The target is a PIG-L family deacetylase from Alphaproteobacteria.

Target sequence: MIKSVFRKSSPRRNSNAKLNEQVEREGTFPPVPEQERAAYSGRMELIEKLRSGETIDEPIAVVAAHPDDETVGIGSRLRRITDLTLIHITDGAPRGPANAQRAGFADWRAYAEAREQELACALDVLGASGAARCAYGFPDQAAVFHVDEIAERLAHDLSSVAAVLSHPYEHGHPDHDSVALAVSIACRLREARGQMAPLRLEFASYHLAGAPVFGRFRPHPLHPETAIELTAPELAIKQAALG

Starting binder: MRNRERLRRFSRAFKEIMEEFEREIGDDDENPAEKAERLLERFIKIAEQSRNPGAVEVLRRVARRVRTLSDPSPERAIEELKQLFLEFLLAFLD

All structures and effects described here come from computational prediction, and real binding may differ.

## Variant 1

In the starting binder, R8 rests against the target's D148, E79 against P174, L86 against V144, Y169, D177 and S178, and L93 against I185 and the backbone contacts R188. Does R8D+E79A+L86F+L93S reduce predicted affinity?

Prediction: Yes, sharply. The binder cannot be placed reliably. Aspartate may repel D148 and phenylalanine may crowd its site, but neither is tested alone.

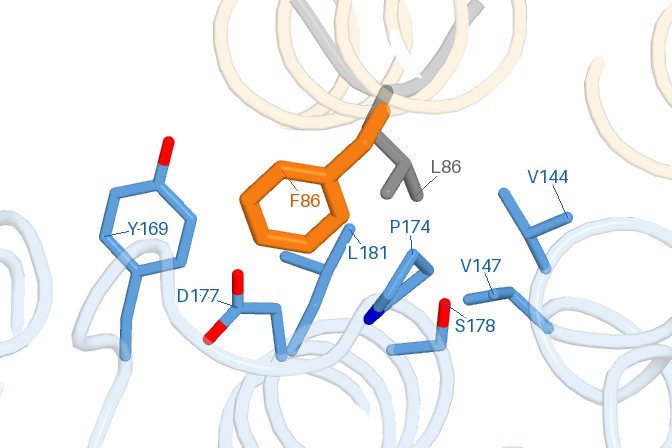
L86F near target V144, Y169 and S178, with the old side chain gray, the new one orange and target residues blue. The close-ups each come from a single predicted structure, whose polar contacts are dashed; a bond that most other predictions lack is treated as absent in the text.

## Variant 2

The starting design remains the current lead, and its L89 lies against the target's V147 and L181. How does L89K compare?

Prediction: It probably underperforms by a wide margin. Lysine forms a salt bridge with target D148, while binder L7 loses its contact there. The ion pair apparently cannot repay the lost hydrophobic packing.

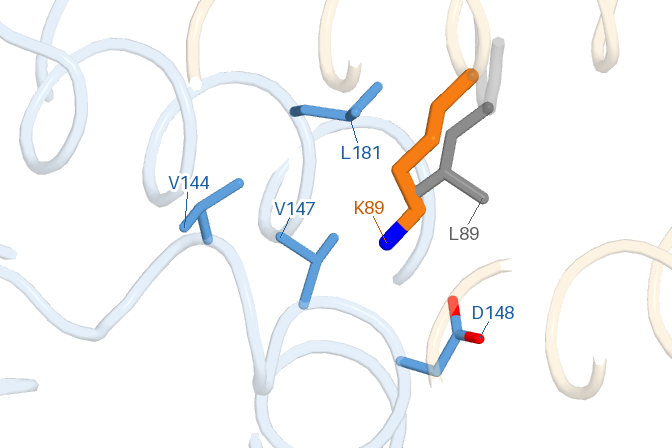
L89K near target V147, D148 and L181.

## Variant 3

Binder R8 meets the target's D148, Q83 touches H171 and hydrogen-bonds to D177, F85 covers V144, and E87 grazes Y169. Is R8L+Q83V+F85L+E87Q better, worse or the same?

Prediction: Much worse. No dependable binding arrangement emerges, so the cause cannot be traced to any one substitution.

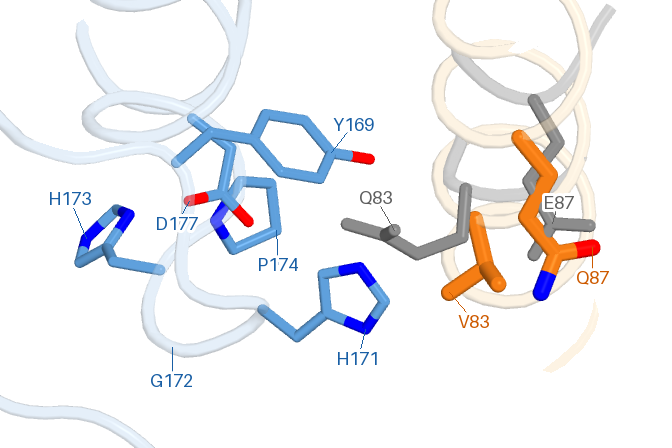
Q83V and E87Q near target Y169, H171 and D177.

## Variant 4

Binder R4 pairs with the target's E152, K82 hydrogen-bonds to the Q141 backbone, F85 covers V144, and L90 brushes R13, Y169 and L181. Is R4H+K82S+F85L+L90W an upgrade?

Prediction: No, a large downgrade, with the binder's placement uncertain. Serine is probably too short to replace lysine's hydrogen bond, though the other substitutions may also contribute.

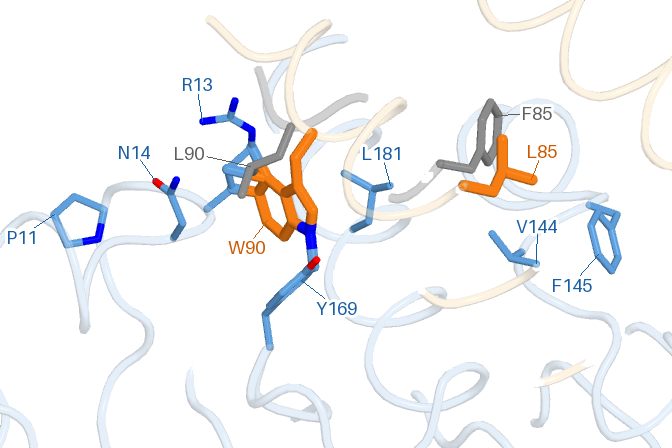
L90W and F85L near target V144, Y169 and L181.

## Variant 5

Binder L86 sits among the target's V144, Y169, D177 and S178, while S11, E87 and L90 touch the target only lightly. Does S11Q+L86F+E87K+L90I reduce predicted binding?

Prediction: Yes, greatly, and no reliable complex forms. Both variants containing L86F fare badly, which suggests, without proving, that a rigid ring fits poorly here.

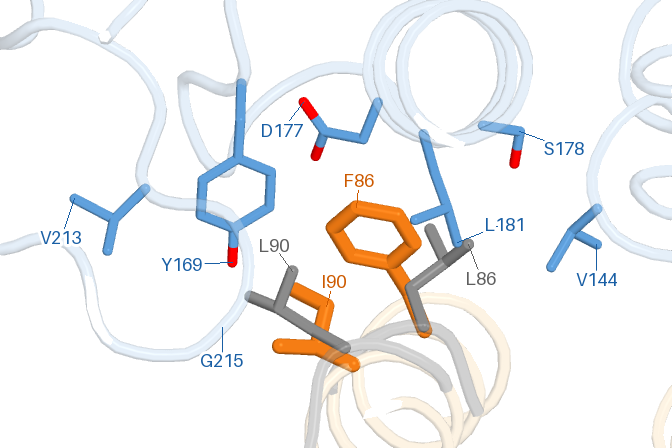
L86F and L90I near target V144, Y169 and L181.

## Variant 6

Binder L93 leans on the target's I185 and makes a backbone hydrogen bond to R188. Does L93A lower the expected affinity?

Prediction: Yes, it does. The hydrogen bond survives but the I185 contact disappears, probably because alanine is too short to reach in this setting.

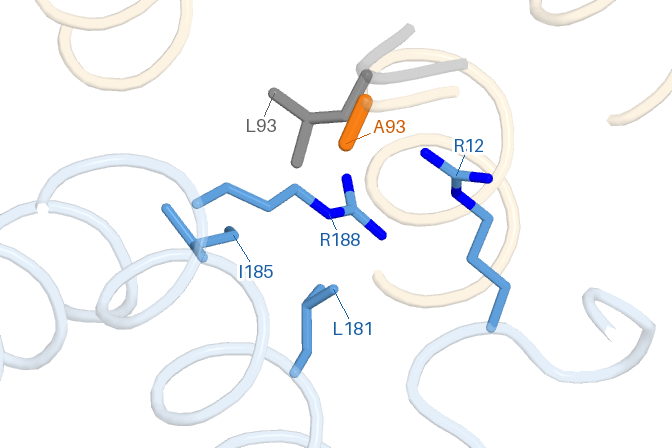
L93A near target I185 and R188.

## Variant 7

Binder R8 touches the target's D148, Q83 bonds to D177, and F85 and L86 share V144. How does R8K+Q83N+F85P+L86Q compare with the current lead?

Prediction: It probably falls far short, and its docking is unresolved. Proline may disrupt the binder's fourth helix, and glutamine puts a polar group where leucine was packed.

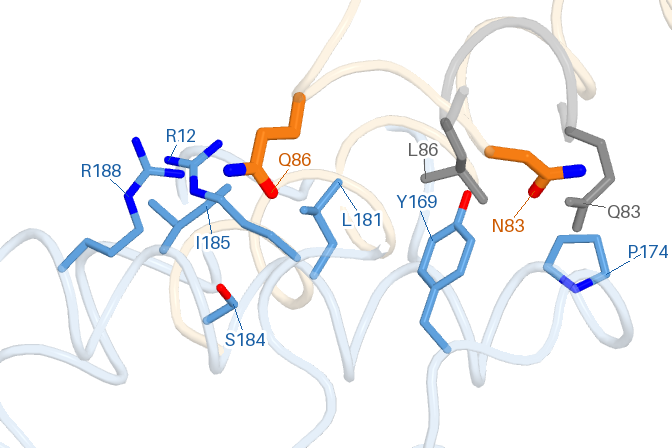
L86Q and Q83N near target Y169, P174 and L181, with the variant overlaid on the earlier design's pose.

## Variant 8

Binder E79 rests against the target's P174. Is E79T better, worse or the same?

Prediction: Better, and it becomes the current lead. Threonine keeps the same contact. A small, uncharged side chain may suit the nonpolar proline ring, but the contacts alone do not explain the gain.

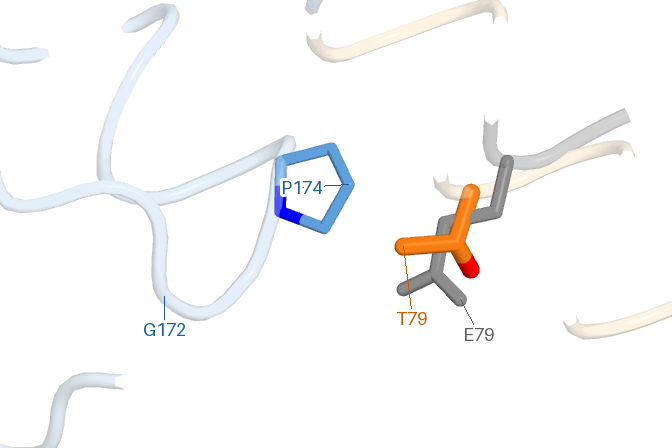
E79T near target G172 and P174.

## Variant 9

In the current lead, R4 pairs with the target's E152, L7 meets D148, F14 meets F145, and L90 lies against Y169 and L181. Is R4V+L7K+F14Y+L90V an upgrade?

Prediction: No, a steep downgrade, with no trustworthy placement. Charge at position 7 and a shorter side chain at 90 could both weaken packing, but their effects cannot be separated.

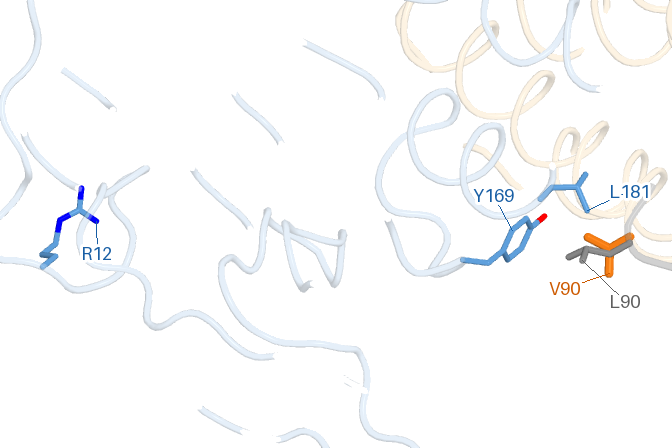
L90V near target Y169 and L181.

## Variant 10

Binder K82 hydrogen-bonds to the target's Q141 backbone and stretches past V144, F145 and P174. Does K82I reduce computed binding?

Prediction: Yes, severely. Isoleucine keeps only V144, while binder T79 loses target P174 and binder Q83 loses a hydrogen bond to the target's G172 backbone. Lysine seems to do two jobs, packing with its long stem and bonding with its tip.

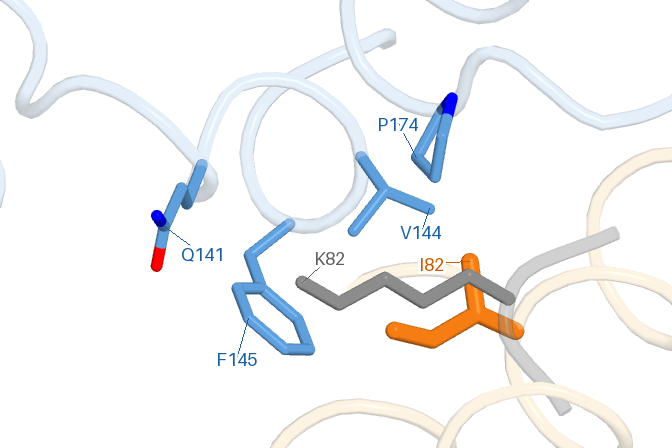
K82I near target Q141, V144, F145 and P174.

## Variant 11

Binder N3 has no stable contact, R4 pairs with the target's E152, E87 hydrogen-bonds to H171, and L93 meets I185 and R188. Does N3M+R4I+E87D+L93A reduce predicted affinity?

Prediction: No, it raises it, and this becomes the current lead. M3 and I4 both settle against target L189, D87 hydrogen-bonds to Y169 and H171, and A93 now reaches I185. Elsewhere, binder L7 also gains I185, and R8 takes over the E152 salt bridge.

Added hydrophobic cover and hydrogen bonds plausibly share the credit. L93A hurts on its own, so here it may simply be tolerated.

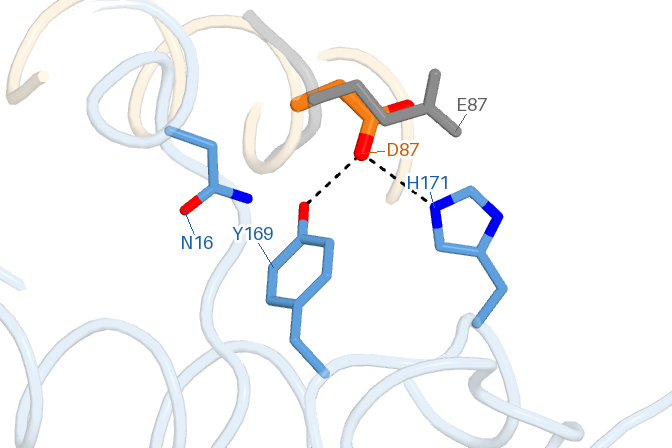
E87D near target Y169 and H171.

## Variant 12

Binder T79 touches the target's P174. How does T79V compare with the current lead?

Prediction: It probably matches it, and T79 stays. Valine has a similar shape and makes the same contact, suggesting that threonine's hydroxyl matters little.

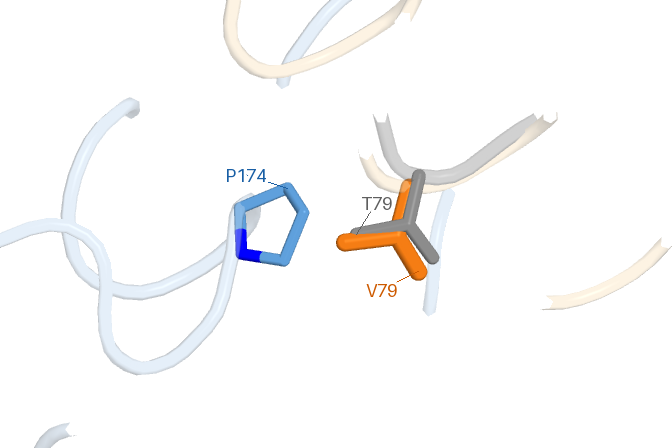
T79V near target P174.

## Variant 13

Binder K15 lies on the target's F145, K35 has no lasting contact, Q83 hydrogen-bonds to Y169, H171 and D177, and A93 meets I185 and R188. Is K15R+K35L+Q83K+A93Y better, worse or the same?

Prediction: Better, making it the current lead. R15 keeps target F145, hydrogen-bonds to its backbone and forms a salt bridge with D148, which binder R8 gives up. Y93 retains both contacts, L35 stays off the interface, and K83 only skims the target.

Arginine's branched, charged tip may help offset the lost Q83 hydrogen bonds, though no substitution is isolated.

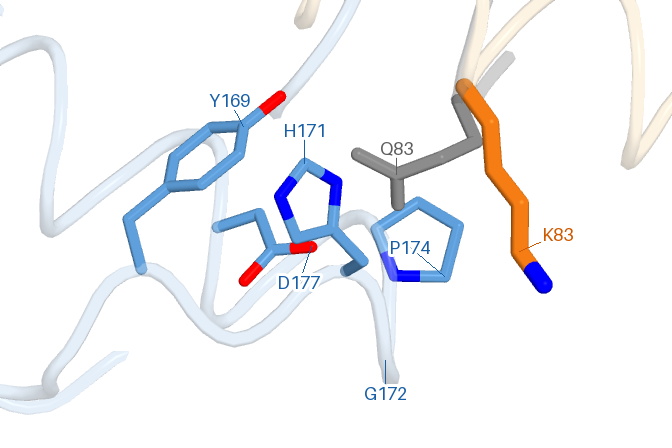
Q83K near target Y169, H171 and G172.

## Variant 14

Binder F14 covers the target's V144 and F145, K82 bonds to Q141, L86 nestles among V144, Y169, P174 and S178, and D94 makes only glancing contacts. Is F14L+K82N+L86M+D94E an upgrade?

Prediction: No, a downgrade. L14 keeps its partners and E94 remains peripheral, but N82 loses target Q141 and P174, and M86 trades Y169 for D177 and L181. As with K82I, lost reach at position 82 may be part of the cost.

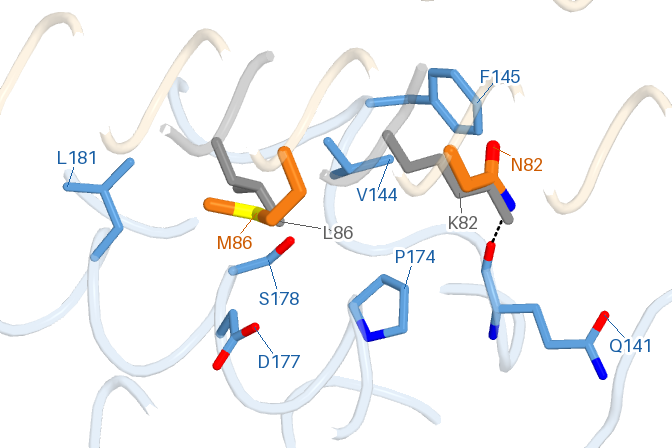
L86M and K82N near target Q141, V144, P174 and L181.

## Variant 15

Binder L7 touches the target's D148 and I185, F85 covers V144, D87 bonds to Y169 and H171, and L90 meets Y169 and L181. Does L7D+F85V+D87Q+L90Q reduce predicted binding?

Prediction: Yes, heavily, and the binder shifts. V85 and Q90 keep their partners, but D7 disengages, Q87 loses the hydrogen bonds, and binder M3 leaves target R188 and L189. Repulsion between D7 and the target's D148 may contribute.

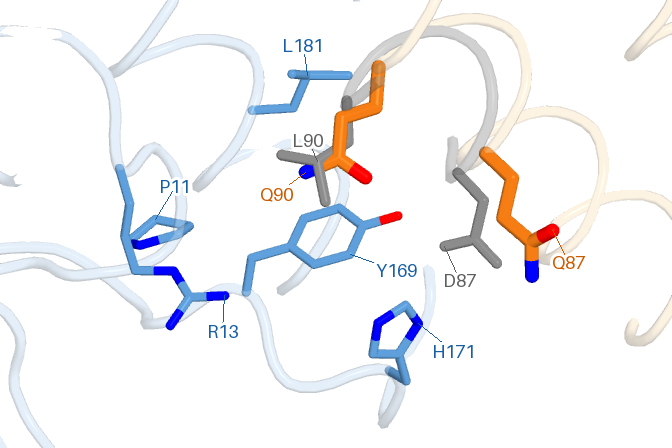
L90Q and D87Q near target Y169, H171 and L181.

## Variant 16

Binder L90 lies against the target's Y169 and L181. Does L90M reduce the expected affinity?

Prediction: No, it stays about level, and L90 is kept. Methionine holds Y169 but loses L181, so this site appears to allow some give for a similarly hydrophobic residue.

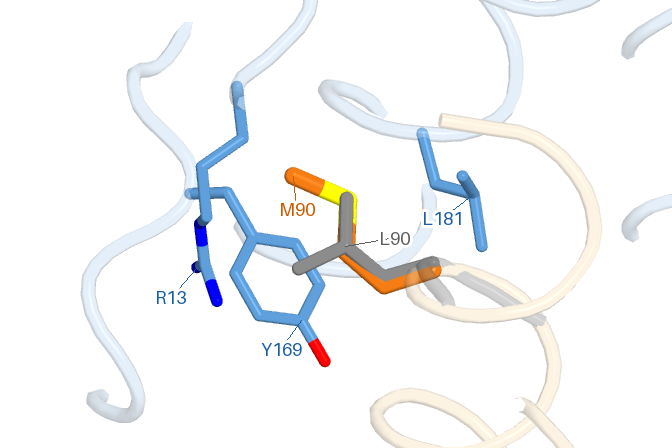
L90M near target Y169 and L181.

## What this target wants

The best design is variant 13, predicted to bind far better than the start, with a confidently modelled interface. It carries N3M+R4I+K15R+K35L+E79T+Q83K+E87D+L93Y.

Final binder: MRMIERLRRFSRAFREIMEEFEREIGDDDENPAELAERLLERFIKIAEQSRNPGAVEVLRRVARRVRTLSDPSPERAITELKKLFLDFLLAFYD

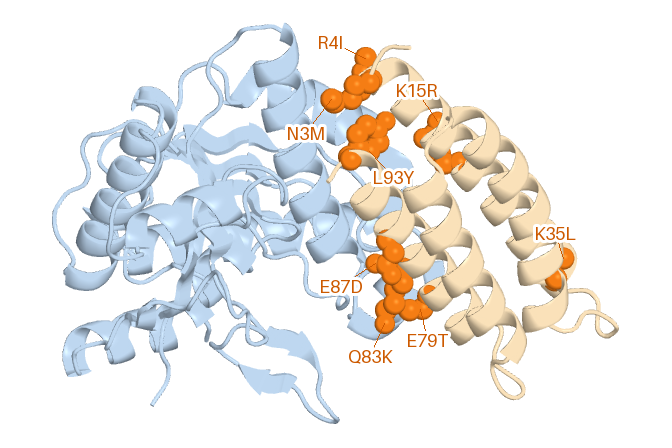
The final complex, with the target pale blue, the binder pale orange and side chains that differ from the start as orange spheres.

The predictions favor hydrophobic cover from the binder's first and fourth helices. M3 and I4 cover the target's L189, L7 and Y93 cover I185, and F14, M18 and F85 cover the V144 and F145 patch. Leucines at binder positions 86, 89 and 90 fit the surface formed by the target's V144, V147, Y169 and L181, with methionine tolerated at 90.

They also favor polar groups with the right reach: binder K82 to the target's Q141 backbone, D87 to Y169 and H171, R15 to D148, and R8 to E152. Position 79 does well with threonine or valine. Most other preferences rest on combined substitutions and are less certain.

The clearest things to avoid are lysine at 89, isoleucine at 82, and alanine at 93 without supporting changes. More tentatively, the predictions disfavor charge at 7, phenylalanine at 86 and proline within the fourth helix.